Designing a nanobody against a PadR family regulator

The target is a PadR family transcriptional regulator from Planctomycetota: MPPRMADKLERDLSVGTAWLVVLAVIAGADEAIHGYEIARRLADDAPEGLSFKQGTLYPMLRAMEADGLIRSSLVPSTEGPARKCFVLTPDGRRVLSAWTDTWRRTSRWVNRIVGGLDAGR

The starting nanobody, numbered sequentially like the target, is: QVQLQESGGGLVQAGGSLRLSCAVSGSTVSTYFVDWYRQAPGKQRELVASLNDDGSTNYADSVKGRFTITRDNAKNTVYLQMNSLKPEDTAVYYCHAWRPISPNSDEYYEYWGQGTQVTVSS

Folding the sequences together gives this model.
């Protein structure tokens, strides 16, 4: 397979799942979470090609806040400048739940079809 | 038991000002995140201004510099001061208050007002 074609699938998946994974990372935090910590958790265990650069993450966070899915504030720090932190809003929680259900159904369907290829050998 | 009551909407000419009020009963307003949303006919509801429980604020780009959200704890009321109004600000404006039930909860106390109409004529 040409490298460009493999990169296309990875890119399309990254774009299509970006807001879902960001919401999930914020939801998994015990408290308001820093942008740098969001980026770090997204990088952990990320499949090759499915990572975010910080230059892409913060514009996305702004768009999600404008849509009312997350809320930010500056939190004072004992060890440096105040940091911008994020929590989910009630709408963000409802959207996360709905999108998680959609992903589970979609991934199960895709896995059945791909798994059929393995079984047909 | 918690109720939000909006007031202060109405008809105003472009360039004019209005102040919306959101009076909270049944609970203390300072314990909530408080938002103003608006919904124009045929459009999705959009976040206009937000006030965090720590007093910090955020605004939609379309209203930044023209609108100001404030809280008066003694009156248990949140305000939206709207200056330099434009016809595109015409919408029903809703007050929204919420907080997580616990620090890492996926459940919330969440309340909405009934909305107040703002109409800006040219």
């Amino acid at each position: 397979m040409p490298p460009r074609m493999a990169d296309k699938l990875e890119r399309d998946l990254s774009v299509g799942t970006a807001w879902l994974v960001v919401l999930a990372v914020i939801a998994g935090a015990d408290e308001a979470i820093h942008g740098y910590e969001i980026a770090r958790r997204l990088a952990d265990d990320a499949p090759e090609g499915l990572s975010f650069k910080q230059g892409t993450l913060y514009p996305m966070l702004r768009a999600m806040e404008a849509d009312g899915l997350i809320r930010s504030s500056l939190v004072p720090s004992t060890e440096g400048p105040a940091r911008k932190c994020f929590v989910l809003t009630p709408d963000g929680r409802r959207v996360l739940s709905a999108w998680t259900d959609t992903w589970r159904r979609t991934s199960r369907w895709v896995n059945r079809i791909v798994g059929g290829l393995d079984a047909g050998r | 038991q918690v109720q939000l009551q909006e007031s202060g909407g109405g008809l105003v000419q472009a360039g004019g000002s209005l102040r919306l009020s959101c009076a909270v009963s049944g609970s203390t307003v300072s314990t909530y995140f408080v938002d103003w949303y608006r919904q124009a006919p045929g459009k999705q509801r959009e976040l206009v201004a937000s006030l965090n429980d720590d007093g910090s604020t955020n605004y939609a780009d379309s209203v930044k510099g023209r609108f100001t959200i404030t809280r008066d704890n003694a009156k248990n009321t949140v305000y939206l001061q709207m200056n330099s109004l434009k016809p595109e600000d015409t919408a029903v404006y809703y007050c929204h208050a919420w907080r997580p039930i616990s620090p890492n909860s996926d459940e919330y106390y969440e309340y909405w007002g009934q909305g107040t109409q703002v109409t800006v004529s040219s």

All structures and binding outcomes here are computed predictions, not measurements.

Are I101V and N104G together predicted to improve binding? No, they make it worse. In the binder's CDR3 loop, Ile101 has no stable contact, while Asn104 rests against the target's Asp30. The variant has no reliable pose, so the cause is uncertain, though glycine removes that side chain and may loosen the loop. The starting design remains the template, the best so far and the base for the next variant.

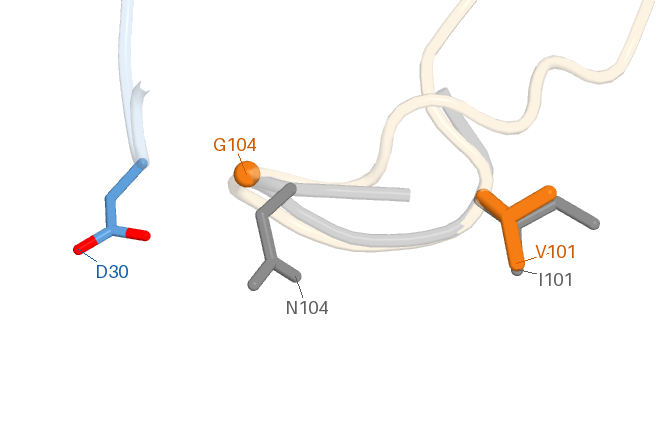
N104G and I101V laid onto the earlier pose, with old side chains in gray, new ones in orange and the target's Asp30 in blue. Each close-up shows one of several predicted models, with close polar atoms joined by dashes; the text goes by what most predictions agree on, which may be fewer bonds.

What is the expected effect of F33W on binding? It is expected to diminish it. Phe33, in CDR1, lies against the target's Arg71, on a strand. Tryptophan can also stack on arginine, but this variant cannot be placed with confidence, which leaves the loss unexplained. The template keeps Phe33.

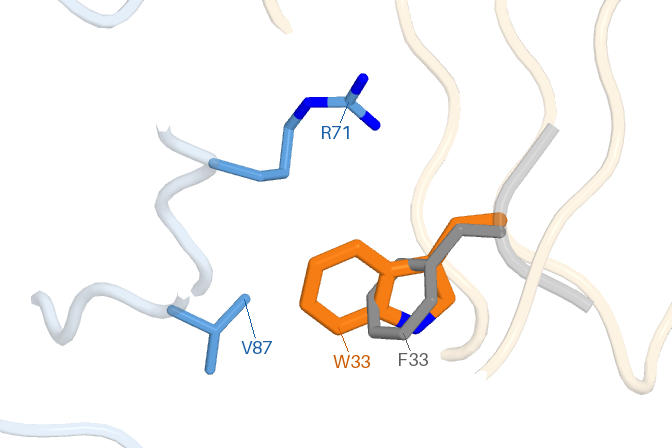
F33W with the target's Arg71 and Val87.

Does S102Y make the modelled binder stickier? Yes, stickier. Neither serine nor tyrosine at this CDR3 position touches the target consistently. Elsewhere, Asn104 gains a hydrogen bond to the target's Arg93, while in CDR2, Ser50 leaves the target's Arg71 and Asn58 loses its bond to the target's Ser72 backbone. Any benefit seems indirect, perhaps through loop shape. This variant becomes the template.

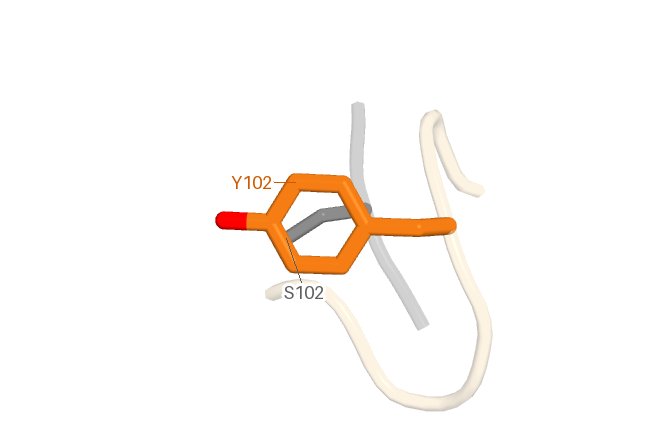
S102Y, with no target residue close enough to draw.

If we swap in D106W and E110Y, is the binder predicted to hold on any differently? Yes, it loses much of its hold. In the template's CDR3, Asp106 lies against the target's Arg93, and Glu110 touches Pro90 and forms a salt bridge with Arg94, despite the nearby negative Asp91. No dependable pose emerges for the variant. Removing acids that face an arginine-bearing helix is a plausible cause, though neither mutation is tested alone. Both are dropped.

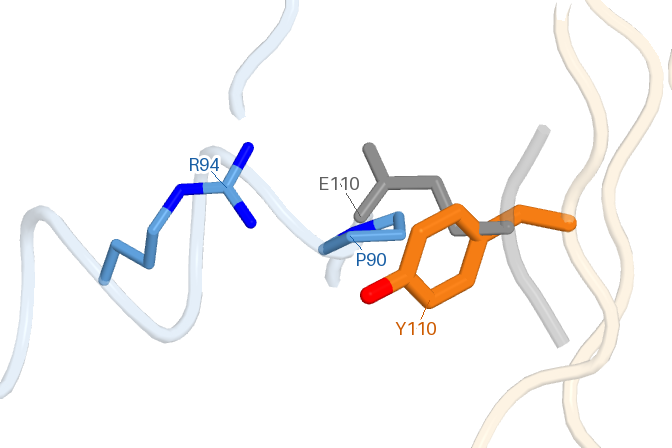
E110Y with the target's Pro90 and Arg94.

Is predicted binding lost with I101V and P103N? No, it is gained. The pose shifts, and Val101 packs against the target's Arg93, where isoleucine had no lasting contact. Pro103 only grazed the target's Asp30; Asn103 rests on it and makes backbone hydrogen bonds with the target's Ala27 and Ala29, replacing bonds from Asn104. Unlike proline, asparagine has a backbone NH to donate, which may help.

The binder's Phe33, Trp98 and Pro100 also gather on the target's Val87, while framework Arg45 loses its salt bridge to the target's Asp91. The mutations share the credit, and both enter the template.

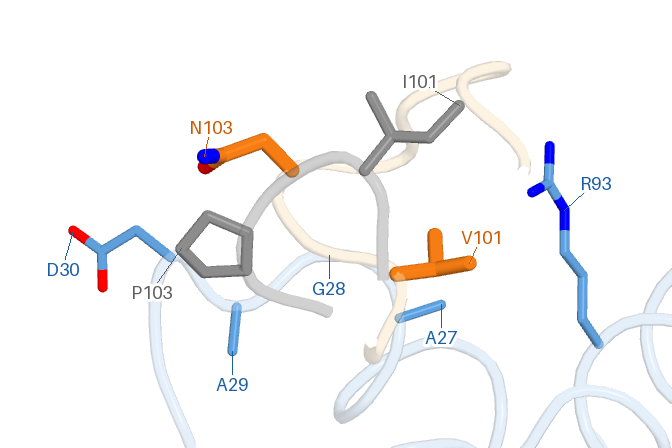
P103N and I101V, with the old binder laid onto the new pose, beside the target's Ala27, Gly28, Ala29, Asp30 and Arg93.

Does P100S improve binding in the prediction? No, it makes it much worse. Pro100 packs on the target's Val87, whereas serine merely brushes Val87 and Arg93. The binder's next residues suffer too: Val101 leaves Arg93, Tyr102 leaves Val87, and Asn103 loses its bond with Ala29. Proline probably both covers a nonpolar spot and braces CDR3. It stays.

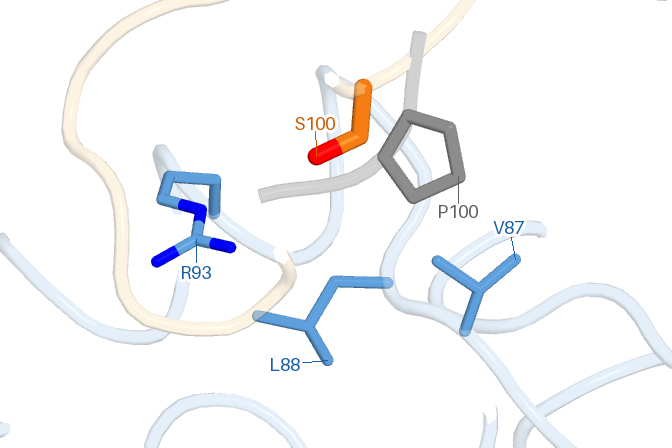
P100S with the target's Val87, Leu88 and Arg93.

In short, what should we expect from Y102G with N103P? Sharply diminished binding. In the current template, Tyr102 spreads across the target's Ala29, Asp30, Glu31 and Val87, beside the backbone bonds of Asn103. Neither replacement keeps a stable contact. The pose moves, and Phe33, Trp98 and Pro100 come off Val87. New contacts from the binder's Asp106 and Tyr108 apparently cannot compensate, and the template stands.

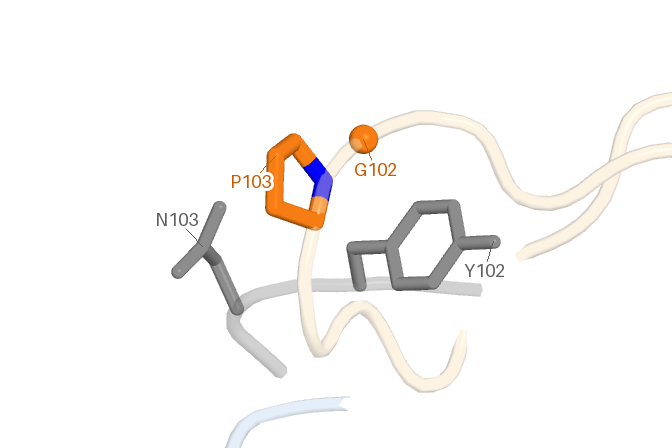
Y102G and N103P, with the old binder laid onto the new pose and no target residue close enough to draw.

Do S56Y and Y102I make the binder stickier, as computed? No, less sticky. In CDR2, Ser56 hardly reaches the target's Ser73, while Tyr56 packs against Ser73 and Leu74. Val101 also gains backbone bonding with the target's Leu88. Ile102, however, keeps only Asp30 from the patch tyrosine covered. That loss may outweigh the gains, but the mutations are not separated, and neither is kept.

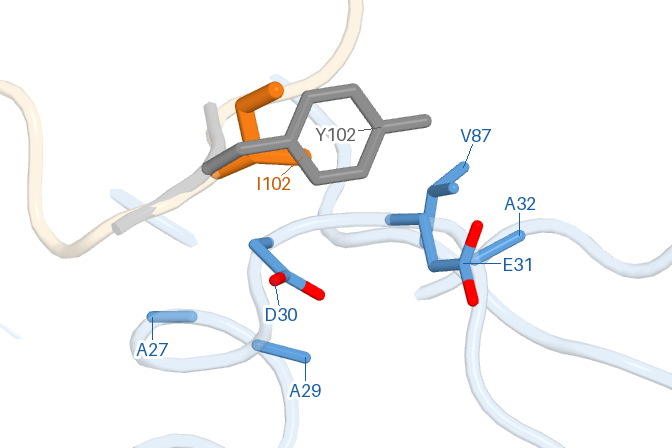
Y102I with the target's Ala27, Ala29, Asp30, Glu31, Ala32 and Val87.

With Y102G alone, does the modelled hold change? Yes, it weakens. Glycine gives up the ring's contacts, the pose shifts, and Phe33, Trp98 and Pro100 again leave the target's Val87. The ring thus seems to support packing beyond its own. The drop is milder than with N103P included, suggesting that proline added a cost there. The template keeps Tyr102.

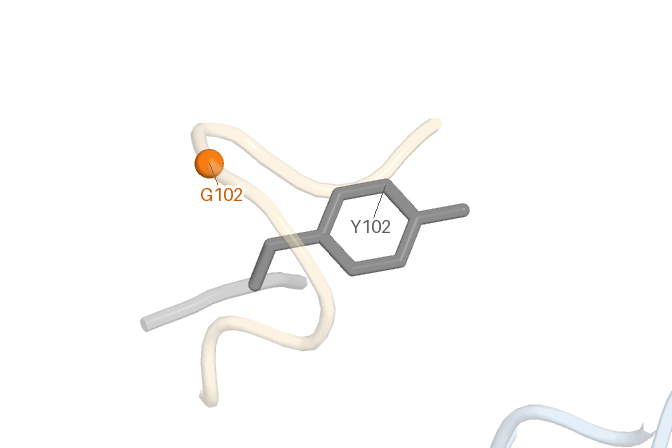
Y102G, with the old binder laid onto the new pose and no target residue close enough to draw.

Is binding lost with Y102R? Yes, it is predicted to decline steeply. Arginine might seem suited to the target's acidic Asp30 and Glu31, yet it finds no steady partner. In the shifted pose, Asn104 bonds to the target's backbone, but Trp98 and Pro100 lose Val87 and Val101 loses Arg93. The site appears to favor a broad ring over an opposite charge, so the template is unchanged.

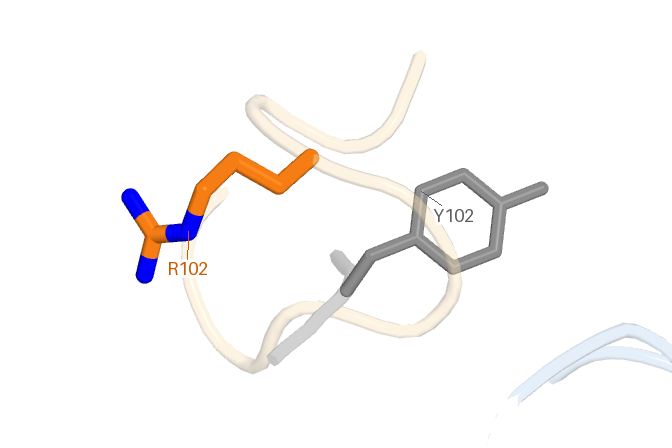
Y102R, with the old binder laid onto the new pose and no target residue close enough to draw.

Is V101Y predicted to improve binding? No, it makes it worse. Tyrosine packs on the target's Arg93 as valine does, but the binder's Tyr102 loses Ala29, Asn104 loses its backbone bond with Ala27, and Ser105 its bond to Arg93. The extra bulk probably nudges the loop out of place. Val101 stays.

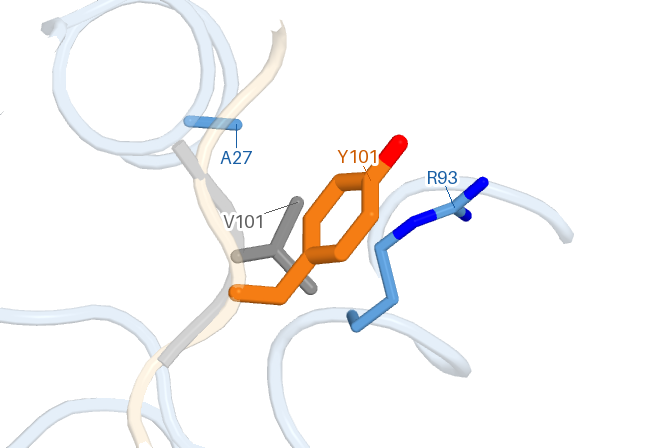
V101Y with the target's Ala27 and Arg93.

What effect on binding is expected from E107D? Essentially none. Both acids at this CDR3 position bond to the target's Arg93 through their backbone, which likely explains why shortening the side chain matters little. The template retains Glu107.

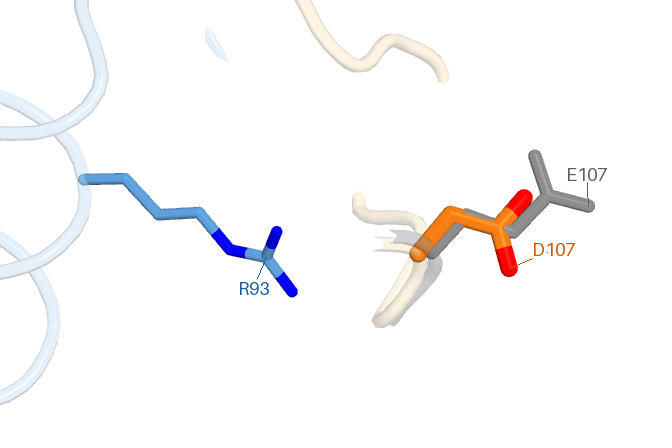
E107D with the target's Arg93.

Do S56T and Y102T make for a stickier binder in the prediction? No, a far less sticky one. Thr56 loses serine's faint touch on the target's Ser73, and Thr102 holds none of tyrosine's contacts. As the pose moves, Pro100 leaves the target's Val87 and Asn103 loses its bond with Ala27. This resembles other replacements of Tyr102, although S56T may contribute. Neither is carried forward.

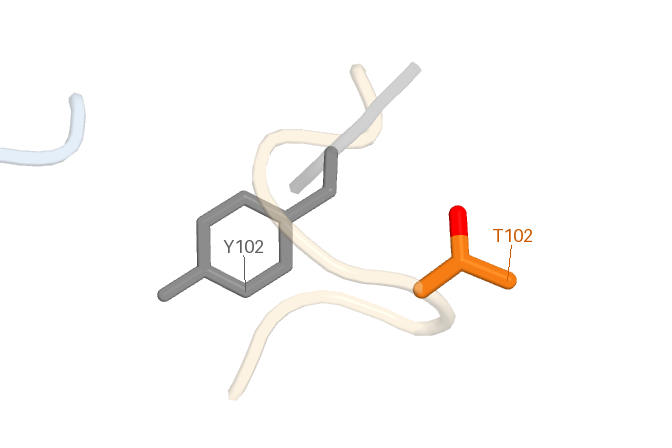
Y102T, with the old binder laid onto the new pose and no target residue close enough to draw.

If we bring in N103Y and D106R, does the computed hold differ? Yes, it is much weaker. Tyr103 still touches the target's Asp30 but lacks the backbone bonds with Ala27 and Ala29. Arg106 scarcely meets the target's Arg93, to which the backbone of Asp106 was bonded. Crowding at the first site and charge repulsion at the second could both contribute, even though the binder's Arg45 regains its salt bridge. The template stands.

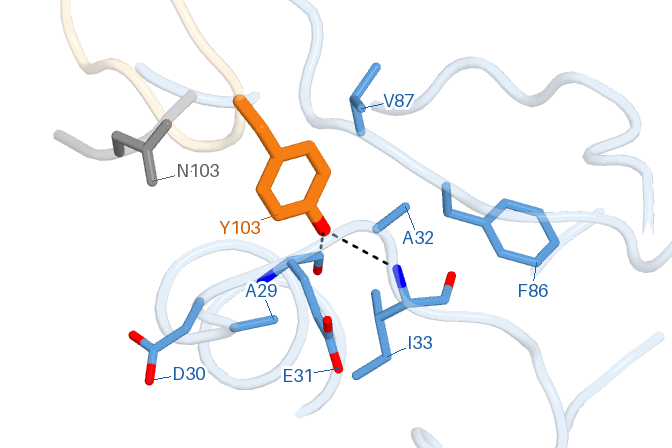
N103Y, with the old binder laid onto the new pose, beside target residues including Ala29, Asp30, Glu31 and Val87.

Is predicted binding lost with F33W and Y108I? No, it is gained. Trp33 covers the target's Arg71 and Val87, as phenylalanine did. In CDR3, Tyr108 packed on the target's Arg93 and hydrogen-bonded to Arg94; Ile108 instead lies against Pro90 and both arginines, whose stems offer nonpolar surface. Val101 gains packing and backbone bonding with the target's Leu88, while the binder's Asn52 and Asp106 lose hydrogen bonds. F33W alone fared worse in the starting design, so the gain may reflect Y108I, the remodelled loop or the combination. Both mutations are kept.

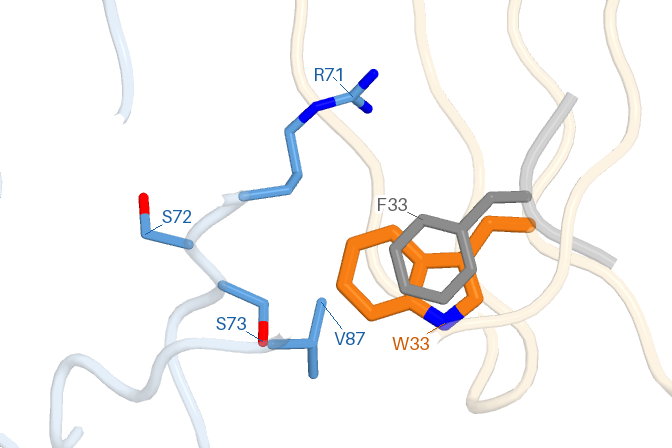
F33W with the target's Arg71, Ser72, Ser73 and Val87.

This variant is the best overall, predicted to bind far better than the start, with a confidently modelled interface. It carries F33W, I101V, S102Y, P103N and Y108I: QVQLQESGGGLVQAGGSLRLSCAVSGSTVSTYWVDWYRQAPGKQRELVASLNDDGSTNYADSVKGRFTITRDNAKNTVYLQMNSLKPEDTAVYYCHAWRPVYNNSDEIYEYWGQGTQVTVSS

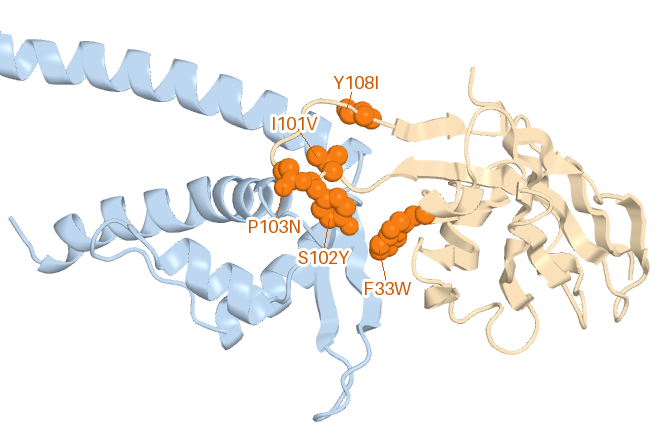
The final complex, with the target in pale blue, the binder in pale orange and side chains that differ from the start as orange spheres.

The predictions favor a binder that covers the target's Arg71 and Val87 with aromatic rings at positions 33 and 98, supported by Pro100 on Val87 and a salt bridge from Asp35 to Arg71. They favor compact valine at 101 beside the target's Leu88, tyrosine at 102 across its Ala29 to Glu31 loop, and asparagines at 103 and 104 bonding backbone to backbone near its Ala27. Along the target's helix, nonpolar Ile108 and acidic Glu110 suit Pro90 and Arg94, the backbone of Ser105 bonds to Arg93, and either acid is tolerated at 107.

They disfavor serine at 100, a bulky ring at 101 and every tested replacement of Tyr102. On the less certain evidence of paired mutations, they also discourage replacing Asn103, Asn104, Asp106 or Glu110.